# Side-chain choices in a minibinder for a SnoaL-like protein

The target, a SnoaL-like domain-containing protein from Bacteroidota: MADKAALKELIDEVAMLADKRDVHAQVQLFTENAISDTYAEGNLILGLKGRTAMEAAFTNFLKNIDTVYHFNGQQQFTINGDNATGTSYCMITLIGMENGKKMKTSIGAVYQDDYVYENNHWLIAKRTGDFQWQEKREVGH

The starting minibinder, 77 residues long: SKAREVLEKLRDLLRELGADQPDSAFSAVDYIESVLDNLQPGRTAEELIKVVVWINRIYGIRPDVTERIKRELEKLL

Here is the predicted structure of the unmutated complex.
């Protein structure tokens, strides 16, 4: 399994589906019992197990955010047969209205992922997200 | 557990002290319900109080309200 391009496409598709708010499709890119742990500034903000819990939590997170935009960056993968690990960077932008002002939150994220190949495609078996910094400002200021 | 107690108090405080920001408070409470539904063993109350700042910032809870909530939660420690 020497297809690092397929792993890149997988993590890009996860991000694009989140931006489209197609959370049901997004969680299908994870294994049925996948683990998704998210840290912010060193603190576990949410730990999830399974597609059902992930779909519910991702939906709740997004429902009062007007725009979510993921921009994926540096990546490295290690593939060993039907298993892989990877590190990938992502800039996340969240836009919403707060007290009549359009506010933008920027998050610098790094993901540590475990992948498995099954049924002719790669899936995420475990994702640990590390939201290392954030900044919030009014749009246009 | 103390962690669960902090999260339940946080939910109550968001409803009470965030009432003038009802959409922000509602969204933050929904997030806290997700944390409660998925609370892992071994989470500490101190850790969860730190998470409050991040969540309230994301959903637009005013900083003065967040600081008041933190002070109330710290009384549970």
């Amino acid at each position: 399994m020497a297809d690092k391009a397929a792993l890149k496409e997988l993590i890009d598709e996860v991000a694009m589906l989140a931006d489209k708010r197609d959370v049901h499709a997004q969680v299908q890119l994870f294994t049925e019992n996948a683990i998704s742990d998210t840290y912010a500034e060193g603190n576990l903000i949410l730990g999830l197990k399974g597609r059902t819990a992930m779909e519910a939590a991702f939906t709740n997170f997004l429902k009062n955010i007007d725009t979510v935009y993921h921009f994926n960056g540096q990546q490295q993968f290690t593939i060993n047969g039907d298993n892989a690990t990877g590190t990938s960077y992502c800039m996340i932008t969240l836009i919403g209205m707060e007290n009549g002002k359009k506010m933008k939150t920027s998050i610098g994220a790094v993901y540590q992922d475990d992948y498995v190949y099954e049924n002719n495609h790669w899936l995420i078996a475990k994702r640990t997200g590390d939201f290392q910094w954030q900044e919030k400002r009014e749009v246009g200021h | 557990s103390k962690a669960r107690e902090v999260l339940e108090k946080l939910r109550d405080l968001l409803r009470e002290l965030g009432a003038d920001q009802p959409d922000s408070a509602f969204s933050a409470v929904d997030y806290i319900e997700s944390v409660l539904d998925n609370l892992q063993p071994g989470r500490t109350a101190e850790e969860l109080i730190k998470v409050v700042v991040w969540i309230n910032r994301i959903y637009g809870i005013r900083p003065d309200v967040t600081e008041r909530i933190k002070r109330e939660l710290e009384k549970l420690l």

The site includes a target strand running from N43 to L48, a helix bearing N60, F61 and K63, and nearby strand residues such as L94, F131, Q134 and K136. The binder meets it with helices 2 and 3 and the loop between them.

All structures and outcomes here are computed predictions, and none comes from an experiment. Each candidate makes one change to the binder and is compared with the current lead, the best design up to that point.

## The connecting loop and its flanking helices

What does Q40->N do in the binder's loop? It ranks worse than the start. Glutamine only grazes target D37, L44 and G47, and the shorter asparagine has no lasting contact. Binder Y31 also loses its packing against target L46, while binder S34 settles against target N60, so the cost may come from a small shift across the interface.

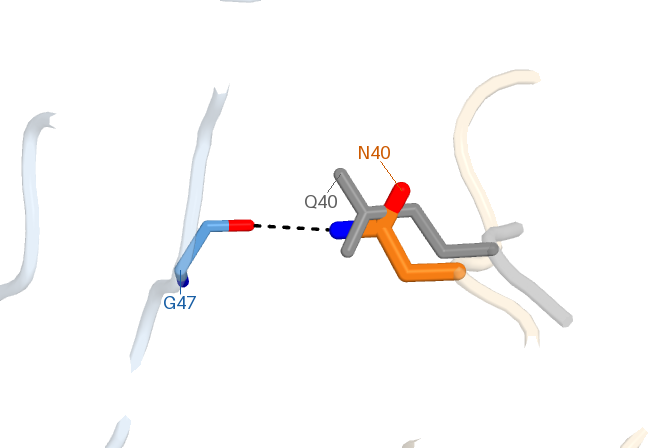
Q40->N near target G47, with the old binder laid onto the new pose; in close-ups the old side chain is gray, the new one orange and target residues blue. The close-ups each come from a single predicted structure, whose polar contacts are dashed; a bond that most other predictions lack is treated as absent in the text.

How does Y31->I fare in helix 2? It is a far poorer predicted binder. The tyrosine hydrogen-bonds to the backbone of target I45 and lies against L46 and F61. The variant cannot be placed reliably, plausibly because isoleucine lacks both the ring's reach and the hydroxyl.

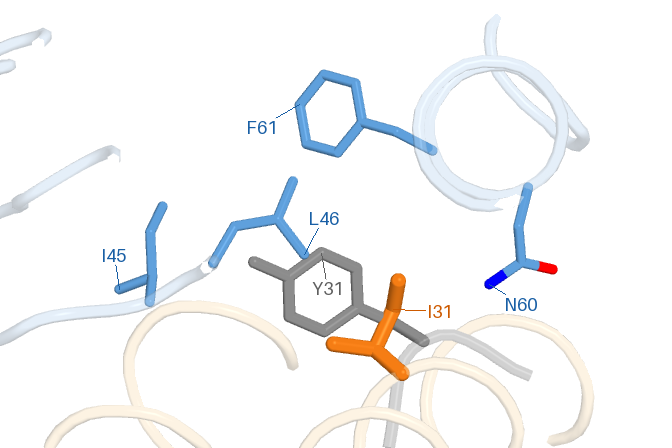
Y31->I beside target I45, L46, N60 and F61.

What follows from R57->M in helix 3? The candidate is far inferior by the score. Arginine forms a salt bridge with target E41, touches and hydrogen-bonds to Q134, and bonds through its backbone to K136. Methionine is also long but has no charge, which may be why no dependable binding arrangement emerges.

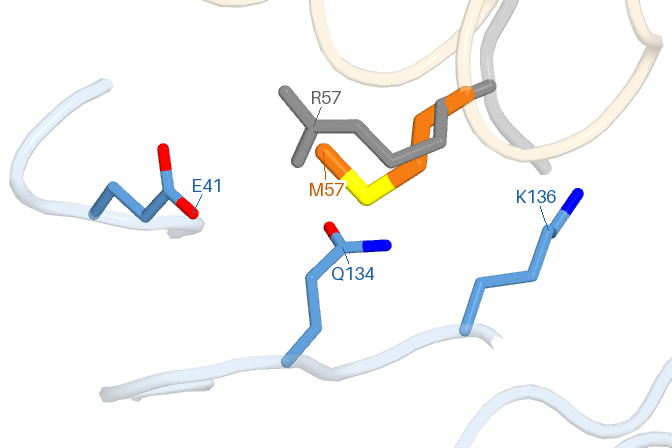
R57->M laid onto the earlier pose, with target E41, Q134 and K136.

Where does Y59->F, also in helix 3, place? It ranks better and becomes the current lead. Either ring rests on target F61, so the contacts show no clear cause. Removing the hydroxyl may spare the cost of holding a polar group against a nonpolar surface.

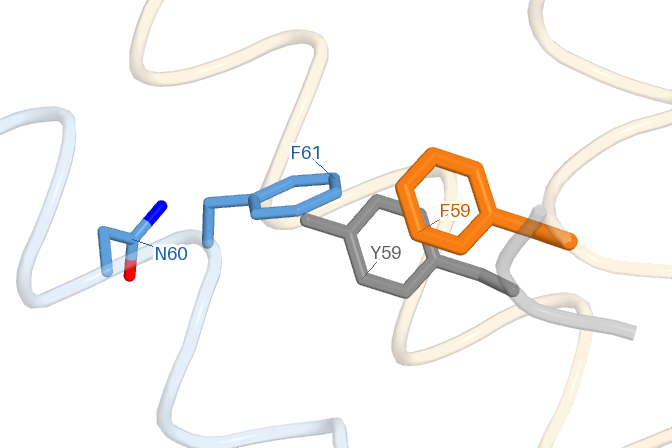
Y59->F beside target N60 and F61.

With F59 carried forward, what does Y31->I do? It again ranks far worse, and its position on the target is uncertain. In this lead, too, the tyrosine bonds to the target I45 backbone and contacts L46 and F61, a role that isoleucine apparently cannot fill.

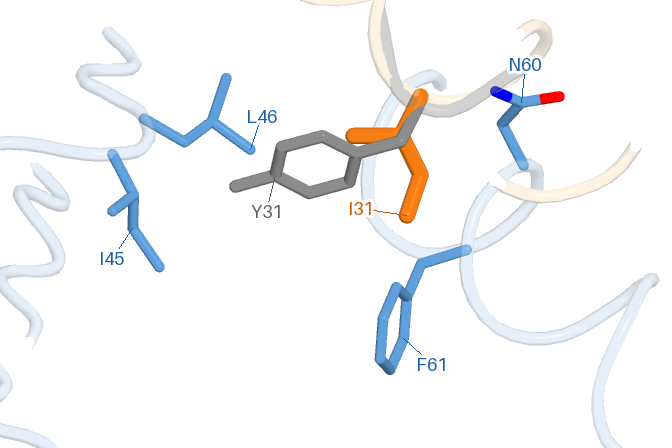
Y31->I laid onto the earlier pose, with target I45, L46, N60 and F61.

## Helix 4 and the contact face of helix 3

What is the effect of T66->V in helix 4? It gives a poorer predicted binder. Neither residue holds a contact with the target. Elsewhere, binder S27 and D30 lose contacts with target N64, and binder W54 loses a hydrogen bond to target Q134, which binder I58 now touches. Replacing the hydroxyl with a methyl group may alter how the binder's helices sit.

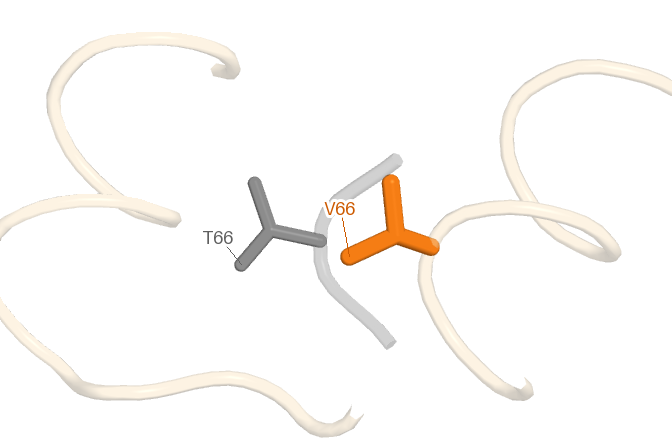
T66->V, with no target residue close enough to draw.

How does R57->F compare with the current lead? It ranks far worse. The ring lies against target Q134 and E135, and its backbone bonds to K136, but the salt bridge to E41 is gone. So is the hydrogen bond from binder W54 to target Q134. Together with the methionine result, this suggests that nonpolar contact cannot replace the positive charge.

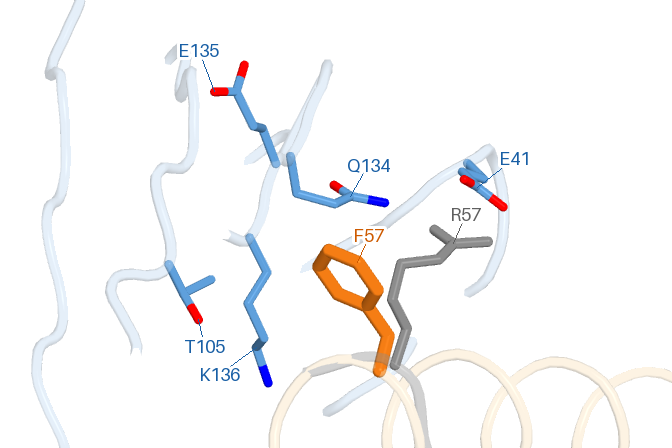
R57->F among target E41, T105, Q134, E135 and K136.

What about V51->L in helix 3? By the score it is far inferior, and no trustworthy complex is predicted. Valine sits against target I45. Leucine is also nonpolar but longer and differently branched, so it may crowd a closely fitted spot.

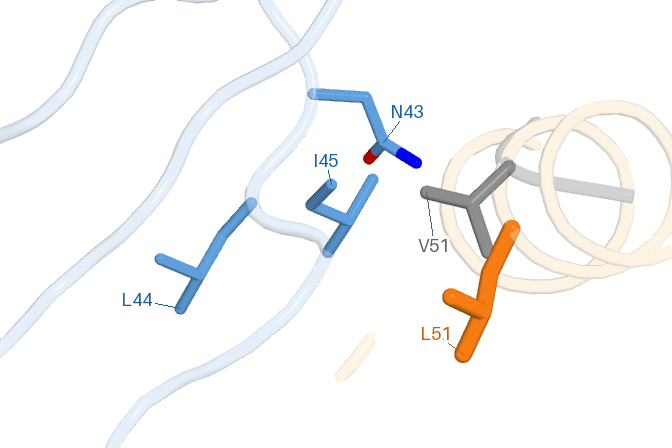
V51->L beside target N43, L44 and I45.

## Along the target strand around I45

How does V35->Y in helix 2 rank? It comes out about level and is not kept. Valine only brushes target I45 and L46, whereas tyrosine packs against both and hydrogen-bonds to the L44 backbone. Binder R43 loses its own bond to that backbone, so the gain and loss may cancel.

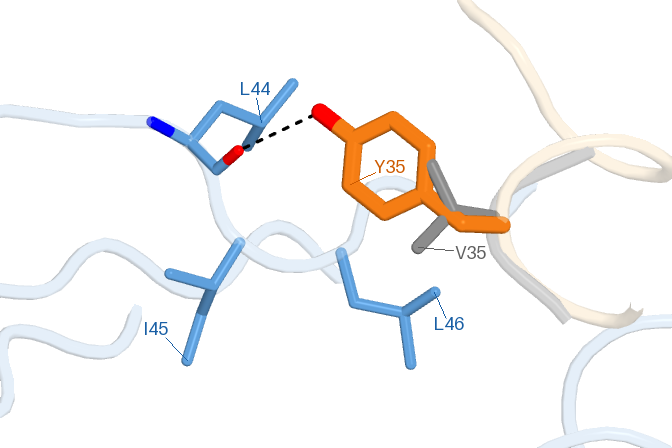
V35->Y beside target L44, I45 and L46.

What happens with Q40->W in the loop? The candidate is a far poorer predicted binder, with no reliable placement. Glutamine skims target D37, L44, G47 and L48, and there may be too little room there for a bulky indole ring. Since the smaller asparagine also loses ground, glutamine's length and flexibility may both matter.

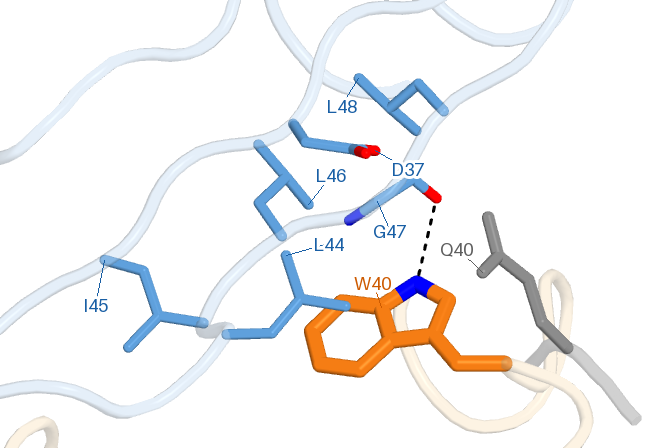
Q40->W near target D37 and L44 through L48.

Where does R43->F, in the same loop, land? It ranks far worse. Arginine lies along target L44 and hydrogen-bonds to its backbone, while phenylalanine touches L44 and I45 but has no side-chain donor. Binder D30 also loses its bond to target N64. New contacts from binder N38 to target A53, and from binder Q40 to target D37 and G47, apparently do not compensate.

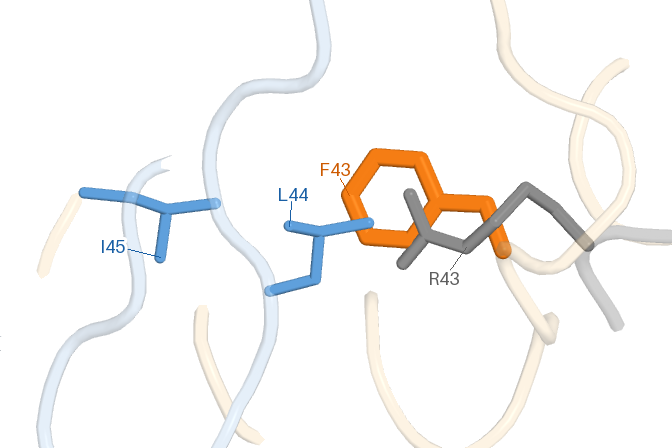
R43->F beside target L44 and I45.

What does Y31->K do in helix 2? It is far inferior by the score, and the model finds no convincing way to dock it. Lysine could in principle donate a hydrogen bond to the target I45 backbone, as tyrosine does, but it would bring a charge beside the nonpolar L46 and F61. Like isoleucine, it lacks the ring that this position seems to need.

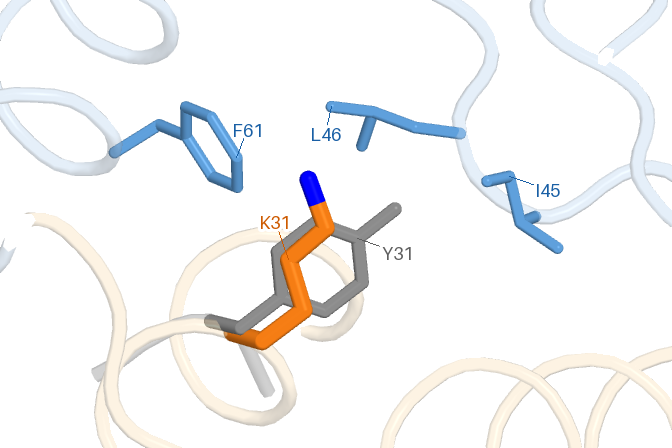
Y31->K laid onto the earlier pose, with target I45, L46 and F61.

## The target-facing sides of helices 3 and 2

How does I58->F fare in helix 3? It is a better predicted binder, and the current lead now carries Y59->F + I58->F. In the previous lead, the isoleucine's only steady contact is a backbone hydrogen bond to target K136. Phenylalanine keeps that bond and reaches target F61, T105 and I107, probably filling a largely nonpolar patch more fully. Binder D23 also gains contacts with target E98 and N99, while binder R57 and F59 stop packing against target Q134 and F61, respectively.

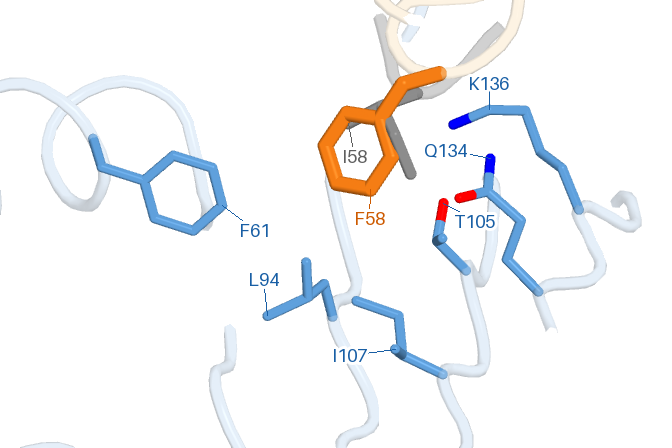
I58->F among target F61, L94, T105, I107, Q134 and K136.

What comes of K50->R in helix 3? The score is about the same, so lysine stays. Packing against target N43 gives way to a hydrogen bond with it, and binder F58 picks up target L94. Either long, positive side chain seems acceptable.

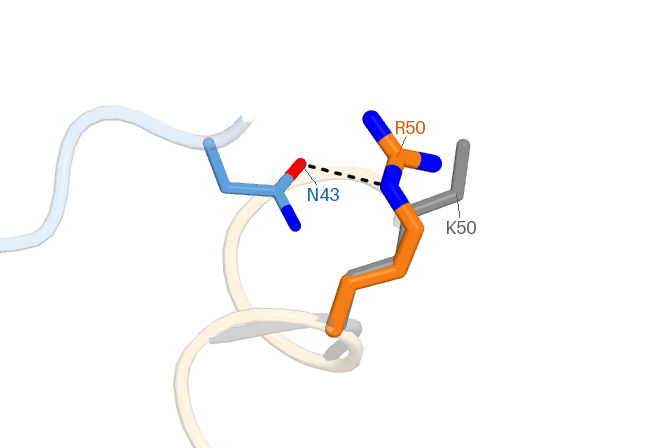
K50->R beside target N43.

And S34->T in helix 2? It is a comparable predicted binder and is not carried forward. Threonine preserves serine's hydrogen bond to target N60 and adds contact with L46 and A57. The extra methyl group evidently fits but brings no clear benefit.

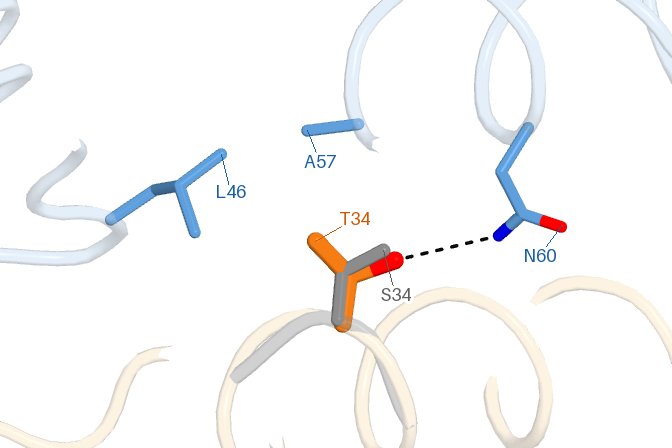
S34->T beside target L46, A57 and N60.

How does N38->H, further along helix 2, compare? It ranks worse. Histidine keeps asparagine's contact with target L48 and adds A53, and binder Q40 bonds to the target G47 backbone. However, binder Y31 loses target L46, and binder S34 loses its bond to target N60. The larger side chain may nudge helix 2 out of place.

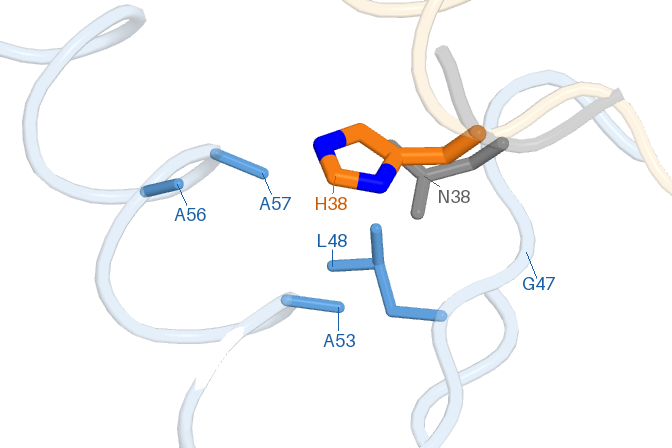
N38->H among target G47, L48, A53, A56 and A57.

## Helix 1 and the beginning of helix 2

What does L10->A do in helix 1? It is superior by the score and joins Y59->F + I58->F in the current lead. Neither residue makes steady contact with the target, so the effect is presumably indirect, perhaps through repacking within the binder. Binder Y31, F58 and F59 gain packing against target I45, L94 and F61, respectively, while binder V51 loses its contact with I45.

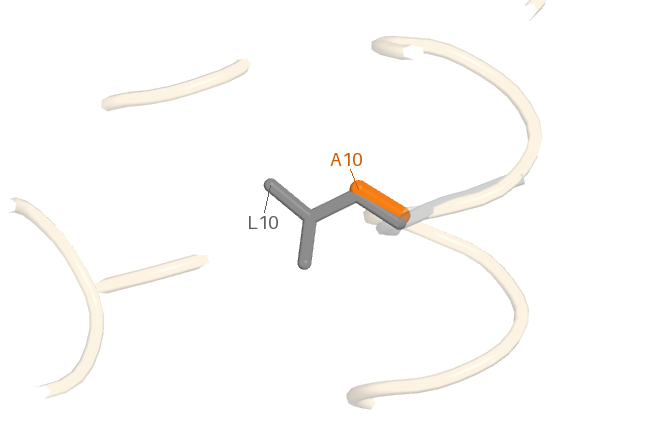
L10->A, with no target residue close enough to draw.

Where does S27->L in helix 2 place? It ranks about the same, and serine is retained. Leucine rests against target N64, which serine only grazes in this lead. Binder S24 gains a backbone bond to target N99, and binder D30 bonds to target N60 through its side chain instead of its backbone. Binder F26 and Y31 lose packing against target N64 and L46, respectively, which may offset the gains.

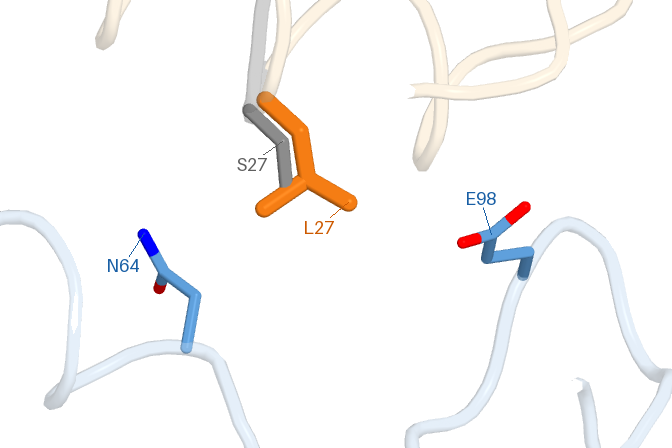
S27->L near target N64 and E98.

What is the effect of D23->N in helix 2? Predicted binding is essentially unchanged, and aspartate stays. Asparagine still touches target E98 and hydrogen-bonds to the N99 backbone, though the other contacts with N99 drop away. The negative charge seems dispensable here.

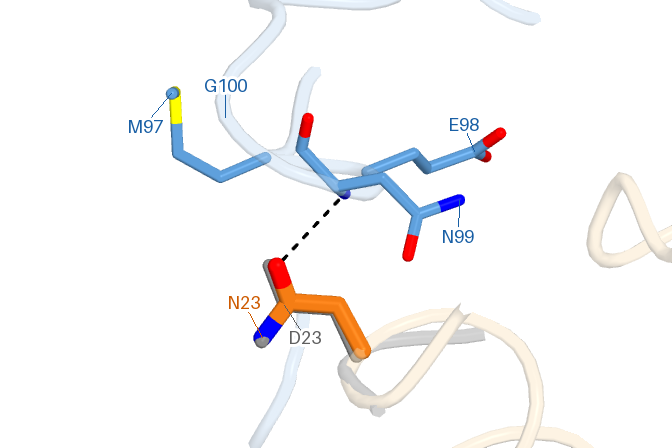
D23->N beside target M97, E98, N99 and G100.

## The whole interface

The best design combines L10->A + I58->F + Y59->F. It ranks far better than the start, and its interface is predicted with confidence.

Its sequence: SKAREVLEKARDLLRELGADQPDSAFSAVDYIESVLDNLQPGRTAEELIKVVVWINRFFGIRPDVTERIKRELEKLL

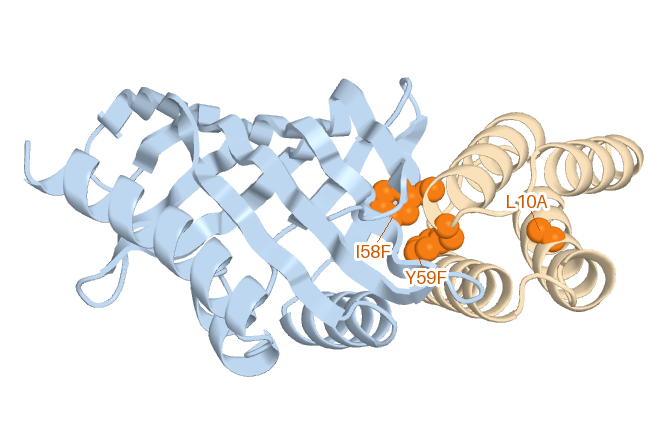
The final complex, with the target pale blue, the binder pale orange and the side chains from L10->A + I58->F + Y59->F as orange spheres.

The predictions favor an aromatic center on the binder. Y31 bonds to the target I45 backbone and covers I45, L46 and F61, and neither isoleucine nor lysine can stand in for it. Phenylalanine is preferred at 58, against target F61, L94, T105 and I107, and at 59, against F61. Binder W54 contacts target A40, I45, F131 and Q134, although no candidate tests it.

Around that center, they favor polar binder residues: arginine at 57 for target E41, arginine at 43 for the target L44 backbone, and serine or threonine at 34 for target N60. Binder positions 23, 27, 35 and 50 accept the alternatives tried. Away from the interface, alanine is preferred to leucine at 10, and threonine to valine at 66.

They disfavor nonpolar replacements for binder R43 and R57, the larger side chains tried at 38, 40 and 51, and shortening Q40. Added contact tends not to improve predicted binding when it costs an existing hydrogen bond or salt bridge.